The target is a winged helix-turn-helix transcriptional regulator from Pyramidobacter.

Target sequence: MDQRDLQGCVAVFKAVAHPARLLILEALAQGELCACKIAELFPELDRTTVSKHLALMVEKNVLRVEKRGVNSYYSLGLTCLPGALECVRRALNGTPRGSADAPEQKCRCGCGGHKEDKK

Starting antibody Fv, with the heavy chain (HC) and light chain (LC) each numbered sequentially: VH: QVQLVQSGAEVKKPGASVKVSCKASGYTFTEYAIHWVRQAPGQGLEWMGYINPSRGDTKYAQNFQDRVTMTRDTSISTAYMELSRLRSDDTAVYYCARGDPVTPGSILAYWGQGTTVTVSS VL: DIVMSQSPSSLSASVGDRVTITCKSSQSLLEAPLKRNYLAWYQQKPGKSPKLLIYWASSRASGVPDRFSGSGSGTDFTLTISSLQPEDFATYYCQQSLKLVTFGQGTKLEIK

In silico complex, binder last:
Amino acid sequence: MDQRDLQGCVAVFKAVAHPARLLILEALAQGELCACKIAELFPELDRTTVSKHLALMVEKNVLRVEKRGVNSYYSLGLTCLPGALECVRRALNGTPRGSADAPEQKCRCGCGGHKEDKK
Amino acid sequence: QVQLVQSGAEVKKPGASVKVSCKASGYTFTEYAIHWVRQAPGQGLEWMGYINPSRGDTKYAQNFQDRVTMTRDTSISTAYMELSRLRSDDTAVYYCARGDPVTPGSILAYWGQGTTVTVSS
Amino acid sequence: DIVMSQSPSSLSASVGDRVTITCKSSQSLLEAPLKRNYLAWYQQKPGKSPKLLIYWASSRASGVPDRFSGSGSGTDFTLTISSLQPEDFATYYCQQSLKLVTFGQGTKLEIK
């Protein structure tokens, strides 16, 4: 990995390293949302704080934004990130269910890189 | 380390107002909403509303909407709840509690000690 | 407003018993984008402030013993105490936070 790729990856991980930003990422895995719907996830946060999170995530290409009239719609710019987050969540929660489970969903974005591993 | 300390007990007559204070410490006051919850003797918990201390935005439960005012003074990290036109059935313990602005849902992990308000006729 | 109904209103049990308390909401508490139920459980002892036990229906709050568990989704939720301890005799409340905040009426758990 060259220096440009290393710095780009660090910027992406820093851009999602916050509880609110991880939740925004997870919510957008289901499809695009307008700024108002994203703000409704955090009714106790100032709208300016939510806007700062969104702006940071767009600046680092984690999200995309499209203006439609007076509304801004947000979607995933890096579509692999929800899968990577799910991969991490499963690894952190590697507790078995007490039976032979169906094969765990692999990270589809190439994170981890091994198609035969079950987790 | 997170602490919410409320003002002392109050005795009021019907028709009066009461203002209860909640002083916060151990965290950045403006980052978390303050909720107010009351409990009449022998009864359950009743949510009254919250204030976001950063901008002073409030949300009130419908049955308190026209009698309650929630304010704050960020310079002393203190939230206030004022209930007007008191009735005998407003006799209760009044709690403040801290929300969690980044965890979805109003999760009340920290509570004040409660303020007893007695409205006697 | 979303109405929260708990059952039973009161319950007598012995140390070591498995106890279940139920909570029903008038509307689904499942939040669509995040697929989480905005349901919490609180414990309150006489003369004391409430203590958070469970959030998002099944997540234990910090410092809560693993004998407490929450389950359910949508409109039907359960708090389970797997092996009752002397310190667990208290009143338990469920709380929704999908639309503002509403508490259930409480369940008083008494020593038999």

Every structure and every effect on binding here comes from a computer model's assessment of the interface, and none has been measured.

## Trial 1: HC S106→T

What does an extra methyl group do in CDR-H3?

Prediction: HC S106→T is expected to enhance affinity, and the variant becomes the template for further mutations. Serine and threonine both only graze target E44, but nearby HC V102 gains contact with target A20. The branched side chain may help indirectly by shaping the loop.

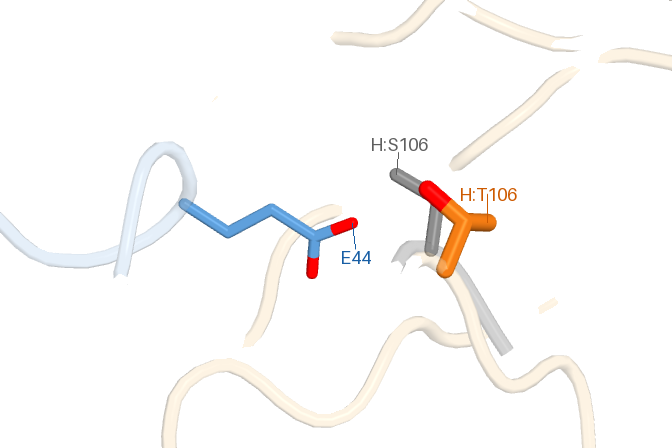
HC S106→T beside target E44, with the old side chain in gray, the new one in orange and the target in blue. Only one of the repeated predictions is pictured each time, with dashes for its possible hydrogen bonds; a bond that most other predictions lack is treated as absent in the text.

## Trial 2: HC D100→Q

How does a longer, neutral side chain compare with this CDR-H3 aspartate?

Prediction: HC D100→Q is expected to reduce affinity sharply, so aspartate stays. HC D100 hydrogen-bonds to target E44 through its backbone, while the variant cannot be placed reliably. Glutamine offers the same backbone, so the aspartate side chain may be supporting the loop's shape.

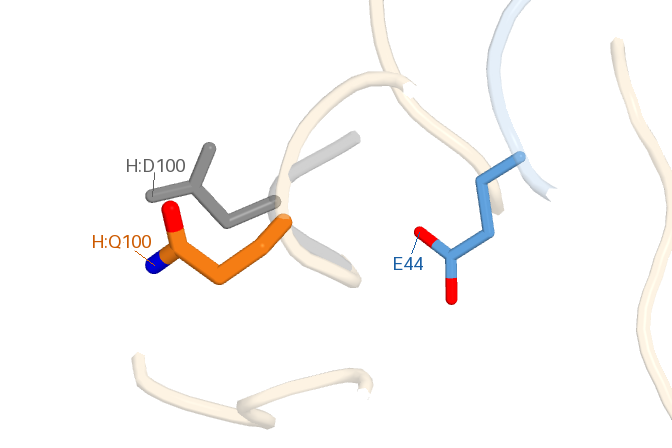
HC D100→Q near target E44, with the variant laid onto the template's pose.

## Trial 3: LC W56→F

What happens with a smaller aromatic ring in CDR-L2?

Prediction: A large loss of affinity is expected from LC W56→F, and the template is unchanged. The tryptophan has no consistent target contact in this template, yet the variant's binding mode is uncertain. The contacts do not explain the loss.

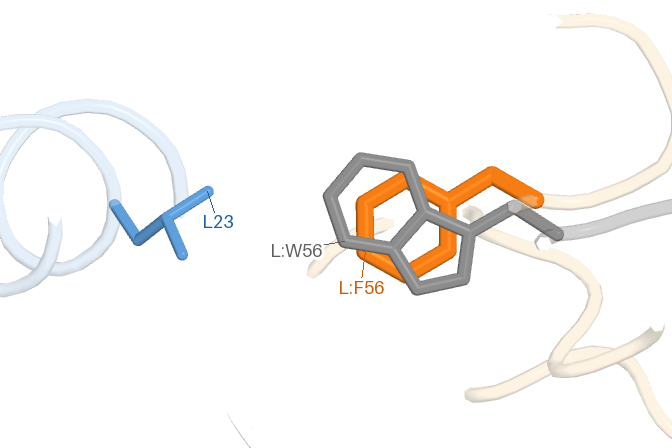
LC W56→F with target L23.

## Trial 4: HC N52→Y

What follows when a CDR-H2 amide gives way to an aromatic ring?

Prediction: HC N52→Y is expected to enhance affinity and joins the template. Asparagine hydrogen-bonds to the backbone of target E44, whereas tyrosine lies against target D46 and R47, and the binder shifts.

HC E31 gains backbone hydrogen bonds to target D46 and T49, and HC Y32 meets target L45. These gains seem to outweigh the lost contacts of HC A33 and H35 with target E44, and of HC R55 with target D46.

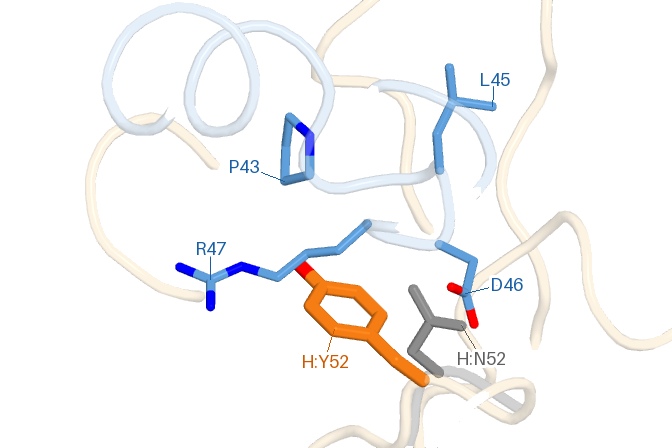
HC N52→Y among target P43, L45, D46 and R47, with the old binder laid onto the new pose.

## Trial 5: HC G105→I

What does a branched side chain do in place of this CDR-H3 glycine?

Prediction: Expected affinity falls steeply with HC G105→I, so glycine is kept. Its backbone hydrogen bond to target E44 gives way to glancing contact with target L41 and E44. Despite new contacts elsewhere, CDR-H2 loses packing against target R47 and T48. The loop may need glycine's small size or flexibility.

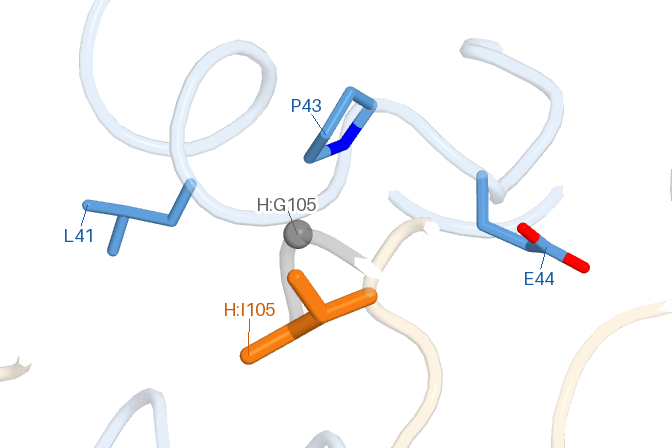
HC G105→I with target L41, P43 and E44.

## Trial 6: HC T106→L

How does leucine compare with threonine in CDR-H3?

Prediction: HC T106→L is expected to reduce affinity greatly, and threonine remains. Leucine rests against target P43 and E44, where threonine only skims E44. However, HC E31, Y52 and S54 lose contacts with target T49, R47 and T48, respectively. Added bulk here may pull the other loops out of position.

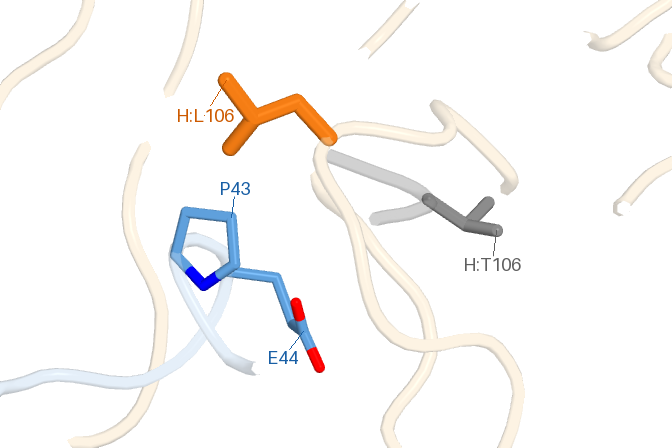
HC T106→L beside target P43 and E44.

## Trial 7: LC K35→S

What comes of shortening a CDR-L1 lysine and removing its charge?

Prediction: Much lower affinity is expected for LC K35→S, which is set aside. Lysine only brushes target Q30, and serine has no lasting contact. Farther off, the heavy chain loses contacts with target R47, T48 and T49. The small local change does not readily explain this.

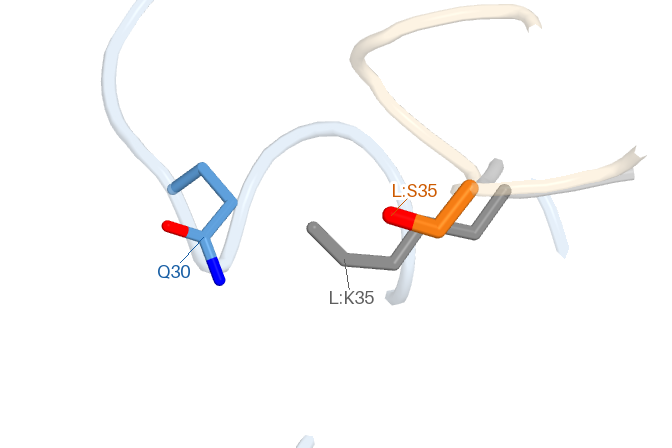
LC K35→S near target Q30.

## Trial 8: LC E31→D

Does the length of this acidic CDR-L1 side chain matter?

Prediction: LC E31→D is expected to reduce affinity substantially, so the template keeps glutamate. Glutamate lies against target L41, which aspartate hardly reaches. HC H35 and T106 gain hydrogen bonds to target E44, but HC E31 loses its bonds to target D46 and T49. With charge unchanged, reach is the likely difference.

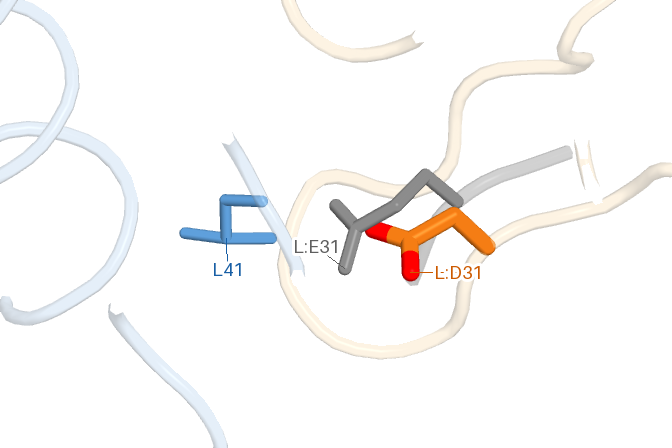
LC E31→D beside target L41.

## Trial 9: HC E31→K

What does a charge reversal do in CDR-H1?

Prediction: A steep drop in affinity is expected, and HC E31→K is not kept. The glutamate's backbone hydrogen-bonds to target D46 and T49, while the variant has no dependable placement. Lysine could make the same backbone bonds, so its charge may be responsible, perhaps through repulsion from target R47.

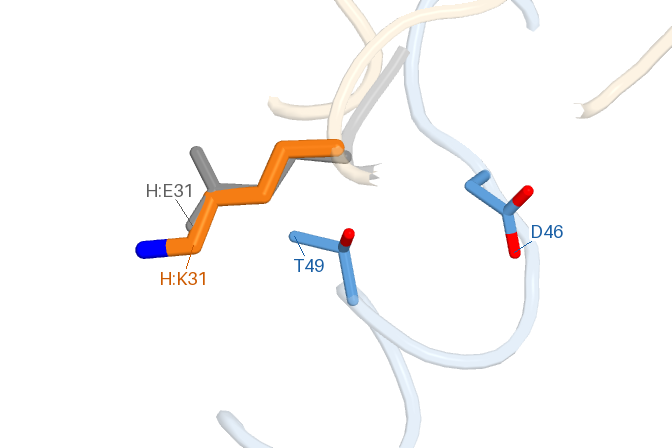
HC E31→K near target D46 and T49, with the variant laid onto the template's pose.

## Trial 10: HC T30→H

How does histidine fare at the neighboring CDR-H1 position?

Prediction: HC T30→H is expected to weaken binding greatly, leaving the template as it is. Threonine lightly touches target D46, T48 and T49, while histidine finds no steady partner. Contacts grow around target E44 but are lost at D46, R47 and T49, suggesting that compact threonine helps seat this edge.

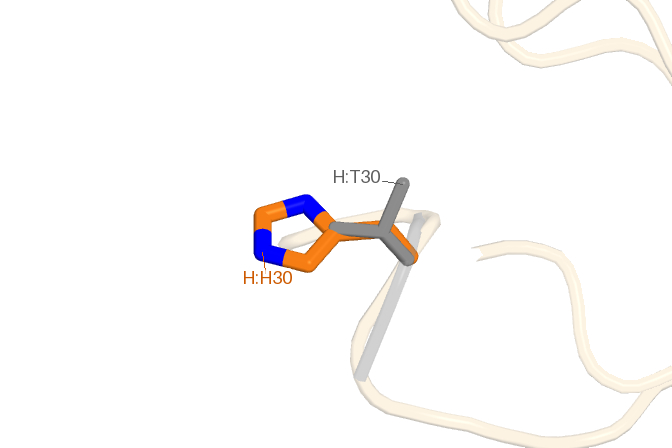
HC T30→H, with the old binder laid onto the new pose and no target residue close enough to draw.

## Trial 11: HC Y52→F

What changes when the CDR-H2 tyrosine has no hydroxyl?

Prediction: Affinity is expected to fall sharply with HC Y52→F, so tyrosine stays. The ring's contacts move from target D46 and R47 to E44, L45 and D46. Hydrogen bonds form to target E44, but HC E31 and S54 lose backbone bonds to the target. The hydroxyl may help orient an aromatic ring here.

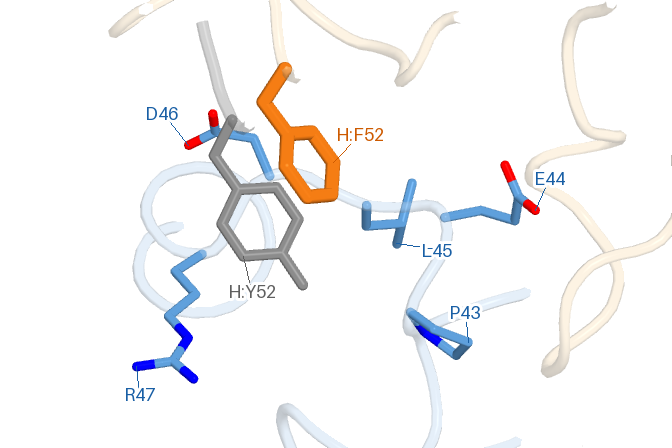
HC Y52→F among target P43, E44, L45, D46 and R47.

## Trial 12: HC P104→L

What does leucine do in place of this CDR-H3 proline?

Prediction: HC P104→L is expected to reduce affinity severely and is dropped. Proline nestles against target L23 and F42, while the variant yields no trustworthy arrangement. Leucine suits that hydrophobic surface chemically but may be too large for the space.

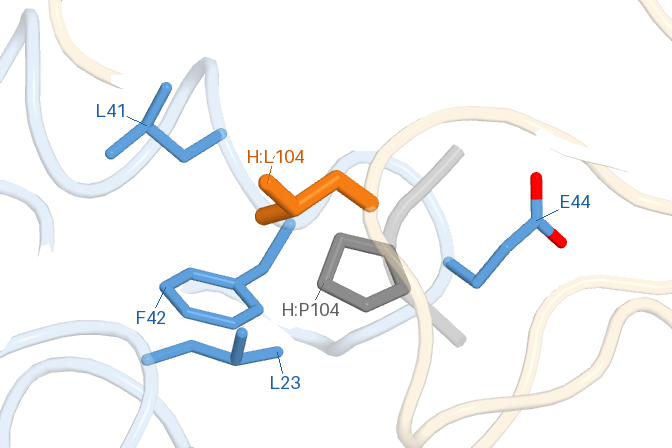
HC P104→L with target L23, L41, F42 and E44.

## Trial 13: HC Y52→I

How does an aliphatic side chain compare with the CDR-H2 tyrosine?

Prediction: HC Y52→I is expected to leave affinity about the same, and the template retains tyrosine. The binder shifts, with isoleucine meeting target E44 instead of D46 and R47. HC A33, H35 and P101 also engage target E44, while HC E31 and Y32 lose contacts. The trade appears even, so neither a ring nor a hydroxyl seems essential.

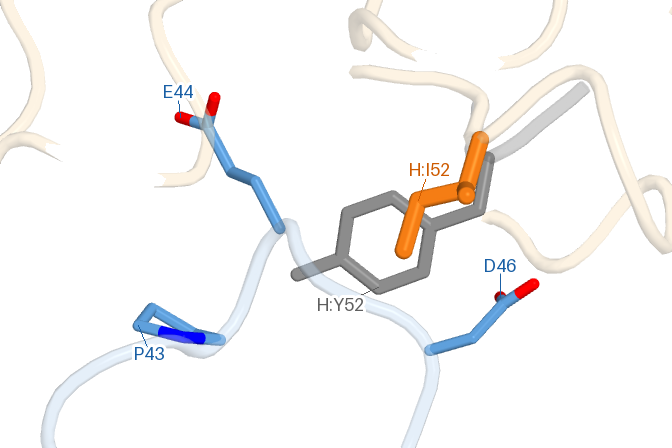
HC Y52→I near target P43, E44 and D46, with the old binder laid onto the new pose.

## Trial 14: HC P104→A

What happens when the CDR-H3 proline becomes alanine?

Prediction: Enhanced affinity is expected from HC P104→A, which enters the template. Alanine keeps proline's contact with target F42 and gives up target L23, so contacts alone do not explain the gain. Together with the leucine result, it suggests a tight space that suits a small residue.

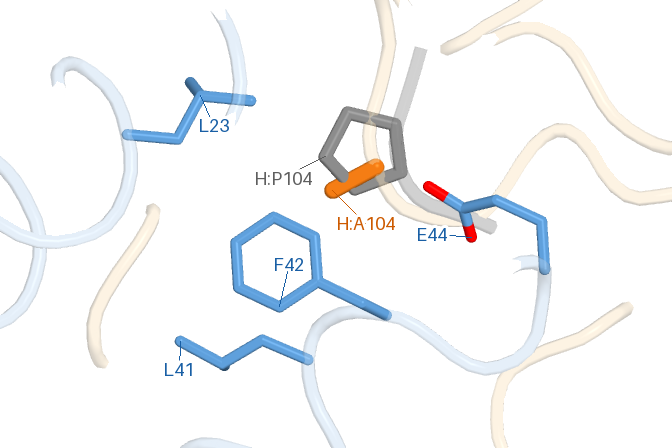
HC P104→A with target L23, L41, F42 and E44.

## Trial 15: LC P33→I

What does a larger hydrophobic residue do in CDR-L1?

Prediction: Little change in affinity is expected from LC P33→I, so proline stays. Isoleucine keeps the contacts with target A27 and L33 and adds K37 and L41. Meanwhile LC Y38 loses its packing against target L41, which may offset the additions.

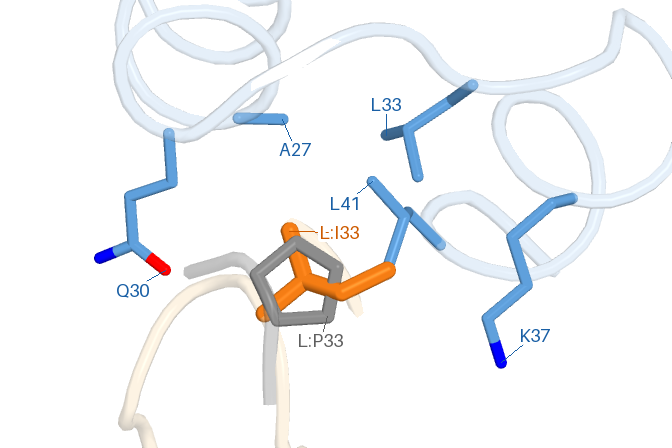
LC P33→I among target A27, Q30, L33, K37 and L41.

## The resulting design

The best design combines HC N52→Y/P104→A/S106→T and is predicted to bind far more strongly than the starting antibody.

Final sequence: VH: QVQLVQSGAEVKKPGASVKVSCKASGYTFTEYAIHWVRQAPGQGLEWMGYIYPSRGDTKYAQNFQDRVTMTRDTSISTAYMELSRLRSDDTAVYYCARGDPVTAGTILAYWGQGTTVTVSS VL: DIVMSQSPSSLSASVGDRVTITCKSSQSLLEAPLKRNYLAWYQQKPGKSPKLLIYWASSRASGVPDRFSGSGSGTDFTLTISSLQPEDFATYYCQQSLKLVTFGQGTKLEIK

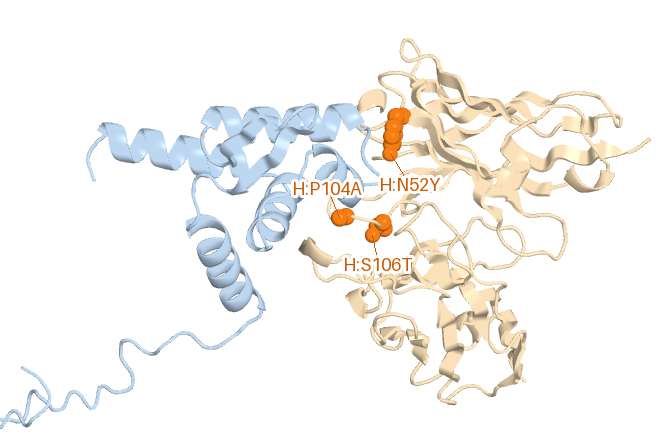
The final complex, with the target in pale blue, the binder in pale orange and the side chains of HC N52→Y/P104→A/S106→T as orange spheres.

## What this target wants

The predictions favor a heavy chain that follows the target from F42 to T49. HC E31, A33, S54 and G105 supply backbone hydrogen bonds, while HC Y32 and I107 add packing. Tyrosine at HC 52 covers target D46 and R47, with isoleucine a comparable option in a shifted pose. CDR-H3 does best with compact residues: alanine at HC 104, glycine at 105 and threonine at 106.

On the light chain, the modelled interface uses hydrophobic LC P33, L34, Y38 and W56 to cover target L23, A27, L33 and L41. LC R36 forms a salt bridge with target E26, and glutamate at LC 31 has the length to reach target L41.

The predictions disfavor bulky aliphatic residues at HC 104 to 106, phenylalanine at HC 52, lysine at HC 31 and aspartate at LC 31. They also favor keeping HC T30, HC D100, LC K35 and LC W56, where the replacements tried are costly even though the original side chains show little direct contact in those trials.